The target is the IL-18 binding protein of Cervidpoxvirus.

Target sequence: MIKGILIFSIIYFTAVYGKNDCVKKRDLVIHVPTKQTEETILECRGTTYFKQYGYVYWIIGDNMLVNQADKNHYSENLQIPTKKTDCYNLPEAYLTLKNITEEMKHTKISCVLVDLKTPLKETIILQNIWDCFNTSSYSLP

Starting antibody Fv, with each chain numbered sequentially: VH: QVQLQESGPGLVKPSQTLSLTCSFSGFSKNTLSVEDGWIRQPSGKGLEWLAHILPPGIAFYNPSLKSRLTISKDTSKNQVSLKITSVTAADTAVYFCARFVPGDNFSSDWGQGTLVTVSS VL: DIQMTQSTSSLSASVGDRVTITCRASQDIDDELSWYQQKPGKAVKLLIYYADNLQSGVPSRFSGSGSGTDYTLTISSLQQEDFATYFCLQLDGHQYTFGQGTKLEIK

Folding the sequences together gives this model.
Amino acid sequence: MIKGILIFSIIYFTAVYGKNDCVKKRDLVIHVPTKQTEETILECRGTTYFKQYGYVYWIIGDNMLVNQADKNHYSENLQIPTKKTDCYNLPEAYLTLKNITEEMKHTKISCVLVDLKTPLKETIILQNIWDCFNTSSYSLP
Amino acid sequence: QVQLQESGPGLVKPSQTLSLTCSFSGFSKNTLSVEDGWIRQPSGKGLEWLAHILPPGIAFYNPSLKSRLTISKDTSKNQVSLKITSVTAADTAVYFCARFVPGDNFSSDWGQGTLVTVSS
Amino acid sequence: DIQMTQSTSSLSASVGDRVTITCRASQDIDDELSWYQQKPGKAVKLLIYYADNLQSGVPSRFSGSGSGTDYTLTISSLQQEDFATYFCLQLDGHQYTFGQGTKLEIK
């Protein structure tokens, strides 16, 4: 097969059929602000190749849903409908933390991606994240 | 293996509120992606989805019925409930509860259904 | 919103027949479809999930196939206990969409 003909055929088939070039990617990322504020908002961003089904949500501690948690401290907002690209469904969820206590800083906070595979789960502890930001590379006498 | 049982009034008068409860027993394979919902079937007709509830507690409702429906979940009692306000004869149906668990292995478990008749 | 269509409302067949039941989606659903069996007075039973995966405990005479918008449930050799109504279901995370159902009757 001539090299030029093969390249043309691949390009044409991709353009004609339109949808089979997507990598089957699943990902879950938590974004934590570098500093604690009066109203601290955590972002959970998922990526799934299942275009029709997927969402993310937050868990406090081992298994407590945000709607079961103290509303003076925790609230959740899910982006519905989810954003979609040609290849992916990109669900997002936001966790708002108010009046953050020392107990809250040491409590596990997890985000879960649900799609049509085994769910993904990412877990953080705020104190560990904020200690990393606060331990910048200078020494004290 | 999870087992589901619907509980309902059997007979309801027009304009009243229909209340249904689904009780779960046994174990689900995966608790992170459990979706619980209600489906009904009028005699001789197809299945009609009414509502379901996701793990974060967010409920979705059939748009044609949304103003009349409320789904709730009590995890301490292992129960999911549905209320339908202002019922008419058109609400006469068999009502099913169901659990759906997406994942590598999809699972779906249904109750046997409970007949609710709306009649004066 | 996605529409699911089972254009055949009833089928007549005999024990031993090969039966096919079809379901069409209004758009590509990427195999996100399941098949169910319904008998009066009994809990609805999952047969096939994600288009072609046989549920544990379901007889191997049941199979699923298809892709994109067109999906098929096949019973390779019909048994007396297979006379029932069959539904497809699509989940999209916001709503559940059922096909209208196909009743399989004794010829």
């Amino acid at each position: 097969m001539i090299k030029g003909i093969l390249i043309f055929s691949i390009i044409y088939f991709t353009a004609v059929y339109g949808k089979n070039d997507c990598v089957k990617k699943r990902d879950l990322v938590i974004h934590v602000p570098t500093k604690q504020t009066e109203e601290t908002i955590l972002e959970c961003r998922g990526t799934t190749y299942f275009k029709q089904y997927g969402y993310v949500y937050w868990i406090i501690g081992d298994n407590m849903l945000v709607n079961q948690a103290d509303k003076n401290h925790y609230s959740e907002n899910l982006q519905i409908p989810t954003k979609k690209t040609d290849c992916y469904n990109l669900p997002e969820a936001y966790l708002t933390l108010k009046n953050i206590t020392e107990e809250m800083k040491h409590t596990k906070i997890s985000c879960v991606l649900v799609d049509l595979k085994t769910p993904l789960k990412e877990t953080i502890i705020l104190q560990n994240i904020w200690d990393c930001f606060n331990t910048s590379s200078y020494s004290l006498p | 293996q999870v087992q589901l049982q619907e509980s309902g009034p059997g007979l309801v008068k027009p304009s009243q509120t229909l209340s249904l409860t689904c009780s779960f027993s046994g174990f689900s394979k995966n608790t992170l992606s459990v979706e619980d919902g209600w489906i009904r079937q009028p005699s001789g007709k197809g299945l009609e989805w009414l509502a379901h509830i996701l793990p974060p507690g967010i409920a979705f409702y059939n748009p044609s019925l949304k103003s009349r429906l409320t789904i709730s979940k009590d995890t301490s009692k292992n129960q999911v409930s549905l209320k339908i306000t202002s019922v008419t004869a058109a609400d006469t149906a068999v009502y099913f509860c169901a659990r759906f668990v997406p994942g590598d292995n999809f699972s779906s478990d249904w109750g046997q259904g409970t007949l609710v008749t709306v009649s004066s | 919103d996605i529409q699911m269509t089972q254009s055949t409302s009833s089928l007549s067949a005999s024990v031993g027949d090969r039966v096919t039941i079809t379901c069409r989606a209004s758009q590509d659903i990427d195999d996100e479809l399941s098949w169910y069996q319904q008998k009066p007075g009994k809990a609805v039973k999952l047969l096939i999930y994600y288009a072609d995966n046989l549920q544990s405990g379901v007889p191997s005479r049941f199979s699923g196939s298809g892709s994109g918008t067109d999906y098929t449930l096949t019973i390779s050799s019909l048994q007396q206990e297979d006379f029932a109504t069959y539904f497809c279901l699509q989940l999209d995370g916001h709503q559940y969409t059922f096909g209208q159902g196909t009743k399989l009757e004794i010829k």

Every structure here is computed, and every effect on binding is a prediction drawn from the modelled interface rather than a measurement.

## Round 1: heavy-chain 60

The first mutation is heavy-chain phenylalanine 60 to methionine, in CDR-H2, where the ring rests against the target's Ile80. With methionine, the binder is predicted to grip about as well, and the starting sequence remains the working design. Methionine finds no lasting partner, so the ring's contact seems to contribute little.

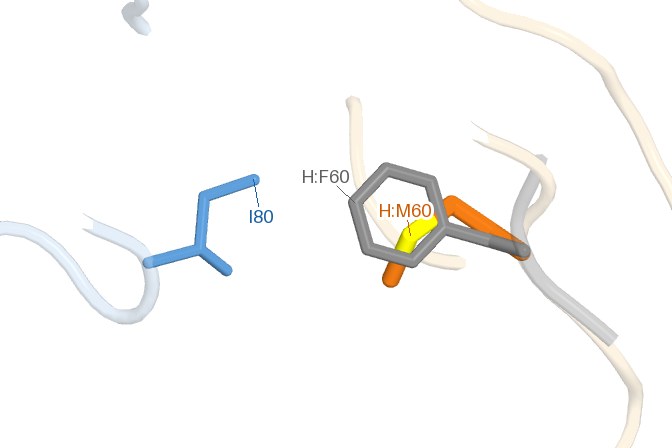
Heavy-chain phenylalanine 60 to methionine beside target Ile80, with the old side chain gray, the new one orange and the target blue. Here and below, any dashes link polar atoms that lie close in one sampled model; the discussion ignores those that don't recur across predictions.

## Round 2: light-chain 93

Light-chain glycine 93, in CDR-L3, only grazes the target's Gln52 and Tyr53, and becomes arginine. With arginine in place, the modelled binder plausibly binds better, and it becomes the working design. The new side chain lies against target Gln52, probably adding contact that glycine cannot supply, although heavy-chain Asp104 loses a hydrogen bond to the backbone of target Thr118.

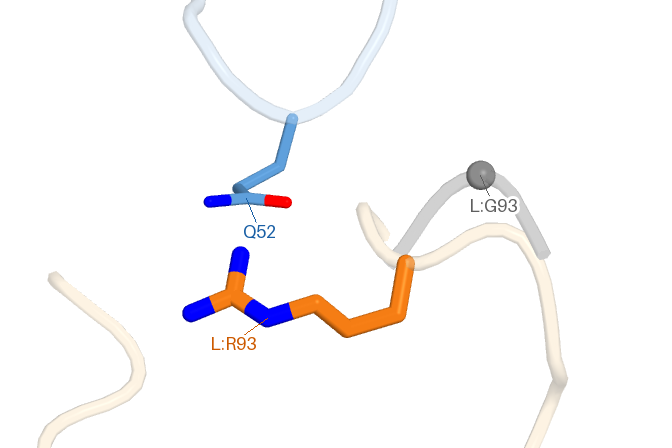
Light-chain glycine 93 to arginine near target Gln52, with the old binder superposed on the new pose.

## Round 3: heavy-chain 32, 56 and 103

Heavy-chain leucine 32 changes to threonine, proline 56 to isoleucine and glycine 103 to serine. The leucine, in CDR-H1, touches the target's Val112 and hydrogen-bonds through its backbone to Tyr57. The proline meets target Tyr55, Tyr57 and Leu78, while the glycine skims the 116–118 loop.

Predicted affinity is far lower than the working design's, and the mutations are dropped. Threonine loses both of leucine's contacts, isoleucine loses target Leu78, and neighbouring contacts also lapse. Light-chain Arg93 now lies near the like-charged target Lys84. No single mutation can be blamed.

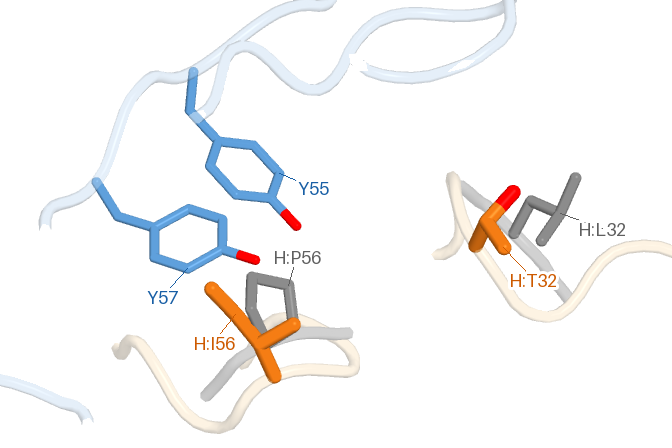
Heavy-chain proline 56 to isoleucine and leucine 32 to threonine, with target Tyr55 and Tyr57.

## Round 4: heavy-chain 104

Heavy-chain aspartate 104, in CDR-H3, forms a salt bridge with the target's Lys117 and a hydrogen bond with Thr118. Changing it to proline leaves the predicted grip about the same, so aspartate stays. Proline lies against both residues, and this packing may offset the lost polar bonds.

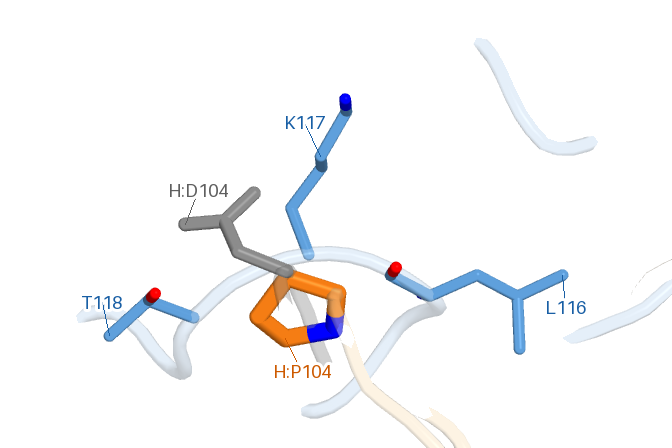
Heavy-chain aspartate 104 to proline, with target Leu116, Lys117 and Thr118.

## Round 5: heavy-chain 54 and 55

Heavy-chain leucine 54 becomes isoleucine and proline 55 becomes tryptophan. Both touch the target's Tyr55, and the proline also meets Tyr57. With the pair in place, modelled binding is plausibly unchanged, and neither is kept. Isoleucine preserves leucine's contact, while tryptophan holds only target Tyr57, so its bulk appears to add little.

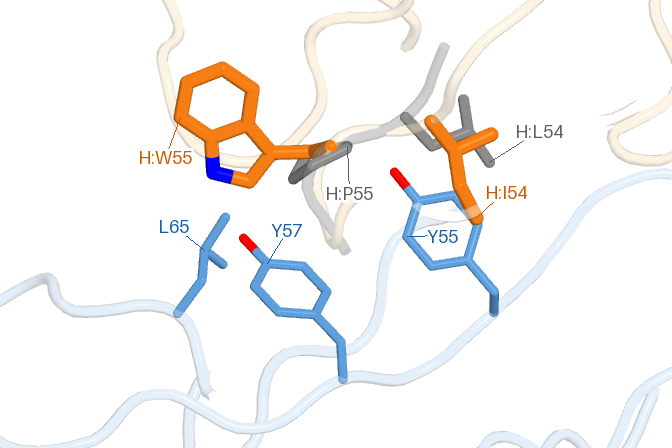
Heavy-chain proline 55 to tryptophan and leucine 54 to isoleucine, with target Tyr55, Tyr57 and Leu65.

## Round 6: heavy-chain 32

Heavy-chain leucine 32, which contacts the target's Val112 and Tyr57, changes to alanine. The variant's computed affinity is lower, and leucine stays. The backbone hydrogen bond to target Tyr57 survives, but alanine cannot reach Val112, suggesting that this hydrophobic contact matters in its own right.

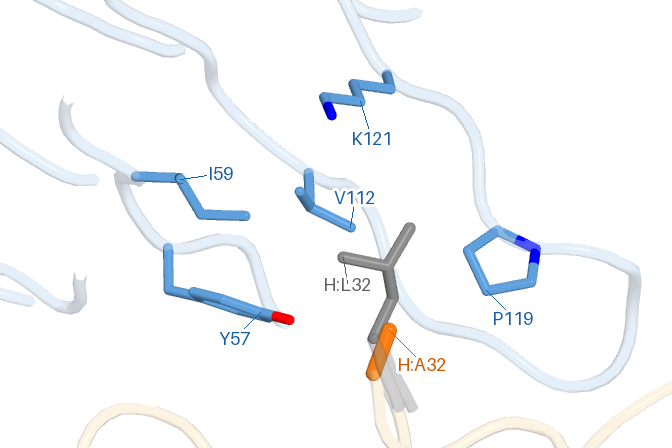
Heavy-chain leucine 32 to alanine, with target residues including Tyr57, Val112 and Pro119.

## Round 7: light-chain 94

Light-chain histidine 94, which has no consistent target contact, becomes serine. With serine, the binder is predicted to grip worse, so histidine is retained. Serine has no partner either, and heavy-chain Ile58 slips off target Ile80. The effect may be indirect, as the contacts do not clearly explain it.

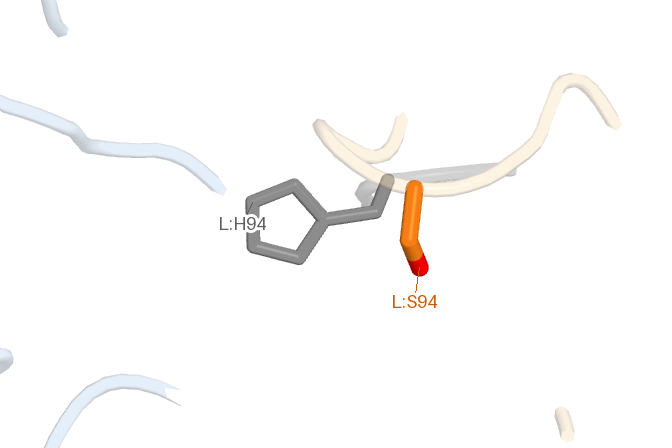
Light-chain histidine 94 to serine, with no target residue near enough to draw.

## Round 8: heavy-chain 54

Heavy-chain leucine 54, lying against the target's Tyr55, changes to tryptophan. In the model this variant plausibly binds worse, and it is set aside. Tryptophan keeps target Tyr55 and adds Leu78, and new hydrogen bonds form elsewhere, but heavy-chain Ile58 loses target Ile80. The large ring may crowd its neighbours despite the added contacts.

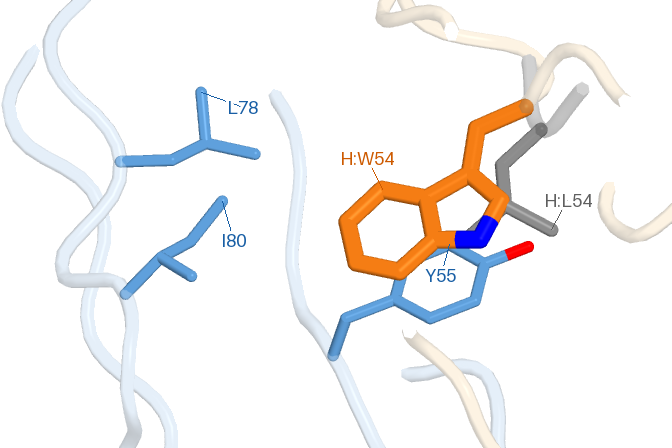
Heavy-chain leucine 54 to tryptophan, with target Tyr55, Leu78 and Ile80.

## Round 9: heavy-chain 32, 33 and 35

Heavy-chain leucine 32 becomes phenylalanine, serine 33 valine and glutamate 35 proline. The leucine contacts the target's Val112 and Tyr57, the serine touches Val114, and the glutamate lies against Tyr53 and hydrogen-bonds to it.

Predicted affinity falls, and the working design stands. Valine gains target Pro119 and a backbone hydrogen bond to Tyr55, but phenylalanine misses Val112 and proline gives up the bond to Tyr53. Either loss could contribute.

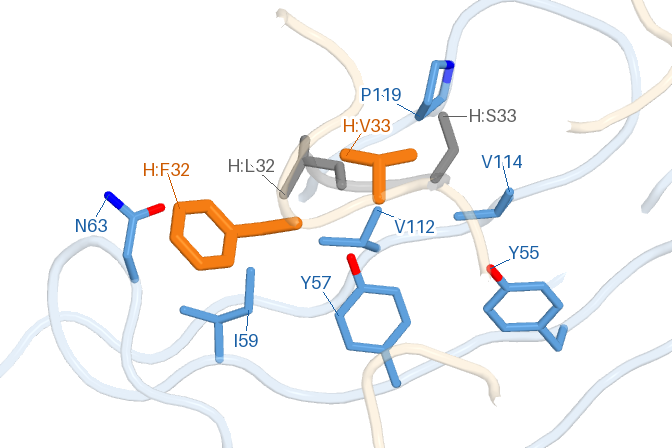
Heavy-chain leucine 32 to phenylalanine and serine 33 to valine, with target residues including Tyr57, Val112, Val114 and Pro119.

## Round 10: heavy-chain 32

Heavy-chain leucine 32, the partner of the target's Val112, changes to arginine. The binder is now predicted to grip far worse, and leucine remains. Arginine keeps the backbone bond to target Tyr57 but meets Asn63 instead of Val112. A long, charged side chain probably suits this hydrophobic patch poorly.

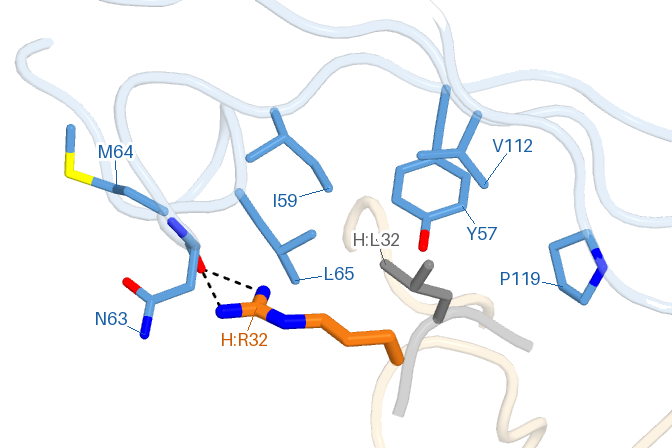
Heavy-chain leucine 32 to arginine, with target residues including Tyr57, Asn63 and Val112.

## Round 11: heavy-chain 33 and 104

Heavy-chain serine 33, against the target's Val114, becomes isoleucine, while aspartate 104, bonded to target Lys117 and Thr118, becomes tyrosine. With both in place, modelled binding is plausibly much weaker, and both are discarded.

Isoleucine adds target Pro119, and tyrosine merely rests on Thr118. Proline tolerated the loss of the same polar bonds in round 4, so added bulk at either position is a likelier cause.

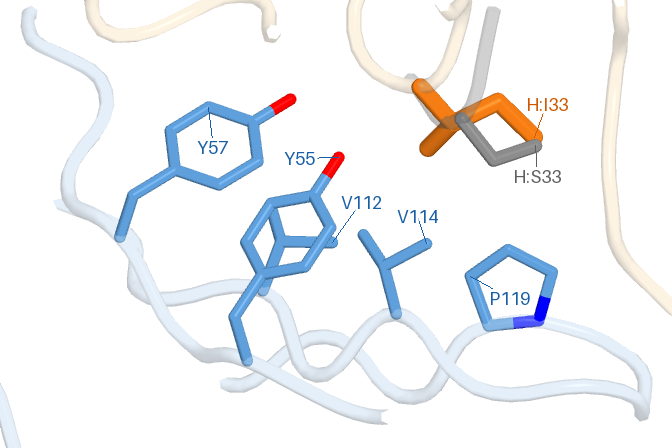
Heavy-chain serine 33 to isoleucine, with target residues including Val114 and Pro119.

## Round 12: light-chain 91 and 93

Light-chain leucine 91, which has no stable target contact, changes to phenylalanine, and arginine 93, against the target's Gln52, changes to leucine. Computed affinity is higher, and this variant becomes the working design.

Both new side chains meet target Tyr53, and leucine also reaches Tyr55, though heavy-chain Ile58 loses target Leu78. Covering the tyrosine rings with nonpolar groups is the likely benefit, but the two contributions cannot be separated.

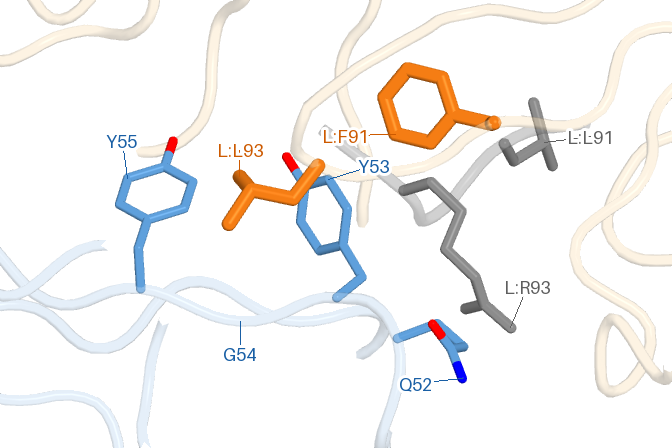
Light-chain arginine 93 to leucine and leucine 91 to phenylalanine, with target Gln52, Tyr53, Gly54 and Tyr55.

## Round 13: heavy-chain 55 and 58, light-chain 32

Heavy-chain proline 55 and isoleucine 58 both become valine, and light-chain glutamate 32, in CDR-L1, becomes isoleucine. The proline touches the target's Tyr55 and Tyr57, the old isoleucine Ile80, and the glutamate Gln52 and Leu116. With these mutations the binder is predicted to grip better, and all three enter the working design.

Heavy-chain Val55 trades target Tyr55 for Leu65, while heavy-chain Pro56 picks up Tyr55. The other two positions keep their partners, and light-chain Asp92 gains target Gln52. Closer packing, or removing a charge beside target Leu116, could explain the shared gain.

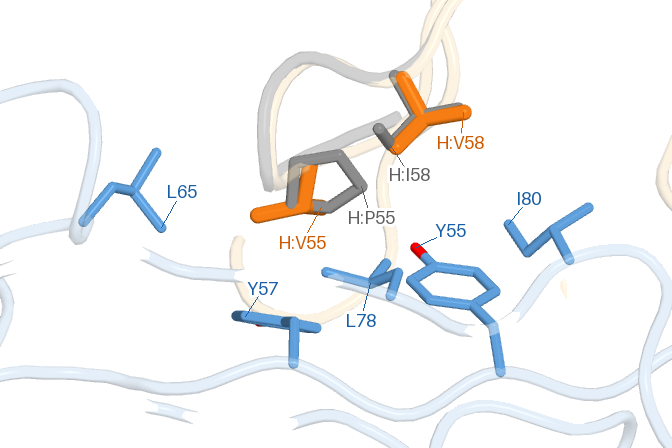
Heavy-chain proline 55 to valine and isoleucine 58 to valine, with target Tyr55, Tyr57, Leu65, Leu78 and Ile80.

## Round 14: heavy-chain 104, light-chain 50 and 91

Heavy-chain aspartate 104, bonded to the target's Lys117 and Thr118, becomes threonine. Light-chain tyrosine 50, which brushes target Leu116, becomes methionine, and light-chain phenylalanine 91, against target Tyr53 and Leu116, returns to leucine.

Modelled binding is plausibly the same, and none is adopted. Threonine barely reaches the target and leucine keeps only its Tyr53, but methionine settles on target Leu116, perhaps compensating.

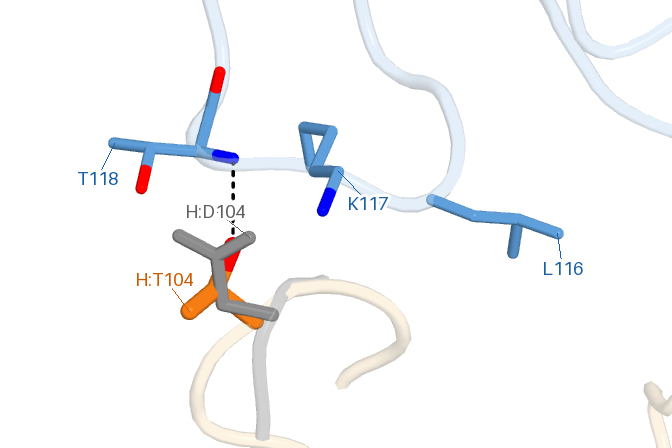
Heavy-chain aspartate 104 to threonine, with target Leu116, Lys117 and Thr118.

## Round 15: heavy-chain 34

Heavy-chain valine 34, at the fringe of the target's Tyr55, changes to leucine. Predicted affinity is about the same, and valine stays. Leucine makes equally faint contact, so its extra carbon apparently offers the interface nothing.

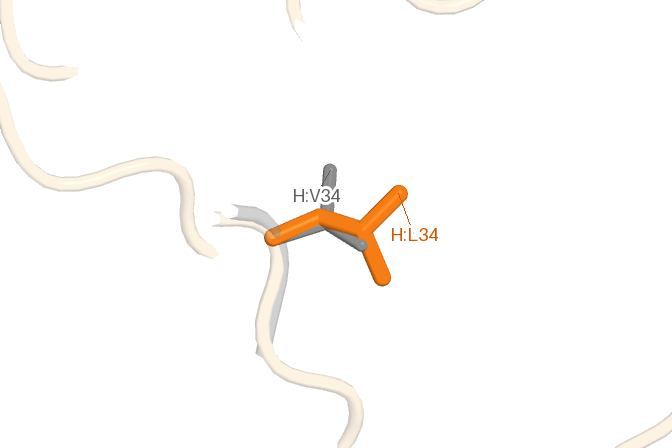
Heavy-chain valine 34 to leucine, with no target residue near enough to draw.

## Round 16: heavy-chain 55 and 102

Heavy-chain valine 55, against the target's Tyr57 and Leu65, becomes isoleucine, and proline 102, against target Tyr53, becomes leucine. The predicted grip is about the same, and the working design is unchanged. Both nonpolar replacements keep the old partners, which may explain the tolerance, although contacts with target Gln68 and Ile80 lapse elsewhere.

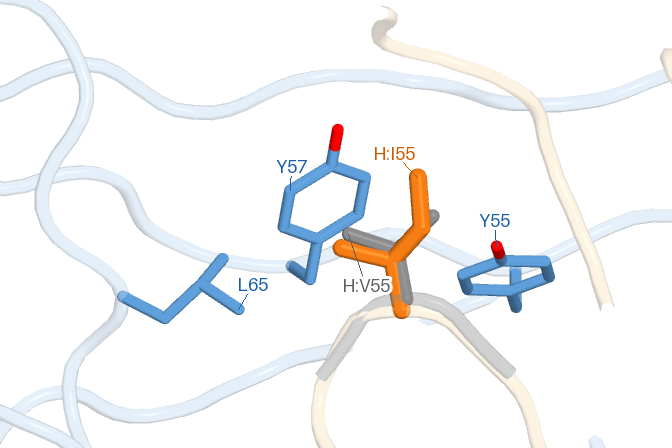
Heavy-chain valine 55 to isoleucine, with target Tyr55, Tyr57 and Leu65.

## Round 17: heavy-chain 54 and 104, light-chain 91

Heavy-chain leucine 54, on the target's Tyr55, becomes phenylalanine, and aspartate 104, bonded to target Lys117 and Thr118, becomes glutamate. Light-chain phenylalanine 91, on target Tyr53 and Leu116, becomes asparagine. With all three in place, modelled binding is plausibly far weaker, and none is kept.

The new phenylalanine holds target Tyr55 and glutamate preserves the salt bridge, but asparagine loses both partners, and light-chain Leu93 leaves target Tyr53 and Ile80. Weakened light-chain packing is one likely cause, and heavy-chain bulk may add to it.

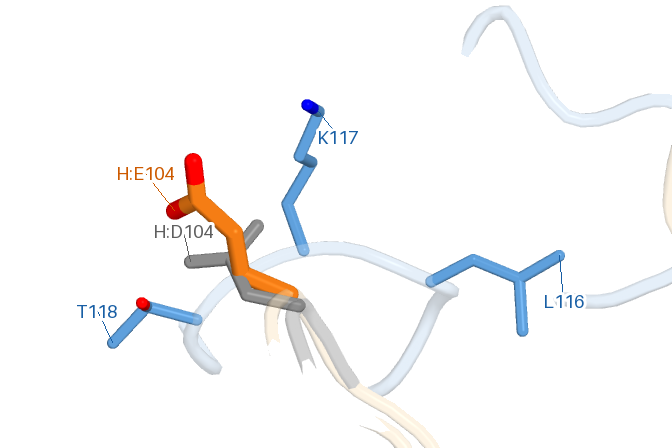
Heavy-chain aspartate 104 to glutamate, with target Leu116, Lys117 and Thr118.

## What this target wants

The best design comes from round 13 and is predicted to bind far better than the start. It carries heavy-chain Val55 and Val58 and light-chain Ile32, Phe91 and Leu93.

Final sequence: VH: QVQLQESGPGLVKPSQTLSLTCSFSGFSKNTLSVEDGWIRQPSGKGLEWLAHILVPGVAFYNPSLKSRLTISKDTSKNQVSLKITSVTAADTAVYFCARFVPGDNFSSDWGQGTLVTVSS VL: DIQMTQSTSSLSASVGDRVTITCRASQDIDDILSWYQQKPGKAVKLLIYYADNLQSGVPSRFSGSGSGTDYTLTISSLQQEDFATYFCLQFDLHQYTFGQGTKLEIK

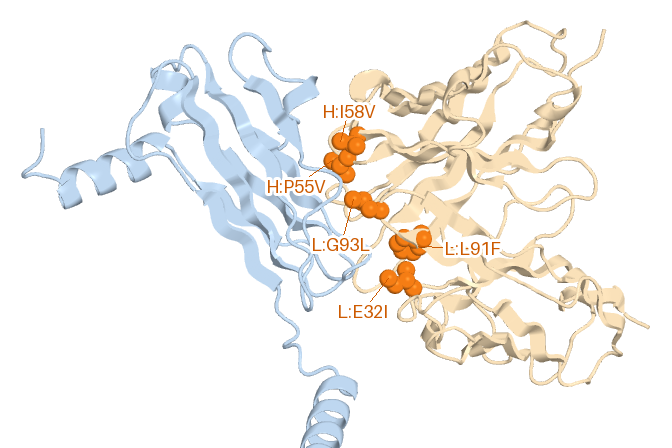
The final complex, with the target pale blue, the binder pale orange and the side chains that differ from the start as orange spheres.

The predictions favor well-fitted nonpolar side chains over the target's Tyr53, Tyr55 and Tyr57 and the hydrophobic residues nearby. The clearest preference is for leucine at heavy-chain 32, against target Val112 and Pro119, since every variant replacing it fares worse. In CDR-H2, they favor a moderate aliphatic residue at 54 and, as a set, Val55, Pro56 and Val58, spanning target Tyr55, Tyr57, Leu65, Leu78 and Ile80. In the light chain, they favor hydrophobic residues at 32, 91 and 93, covering target Gln52, Tyr53 and Leu116.

Heavy-chain Asp104 pairs with target Lys117, but its charge appears dispensable, and compact replacements occur in variants with unchanged predicted affinity. The predictions argue against a charge at heavy-chain 32, tryptophan at heavy-chain 54 and serine in place of light-chain His94. Less certainly, because they were tried only in combination, they discourage enlarging heavy-chain 33 or 104, removing heavy-chain Glu35 from target Tyr53, and making light-chain 91 polar.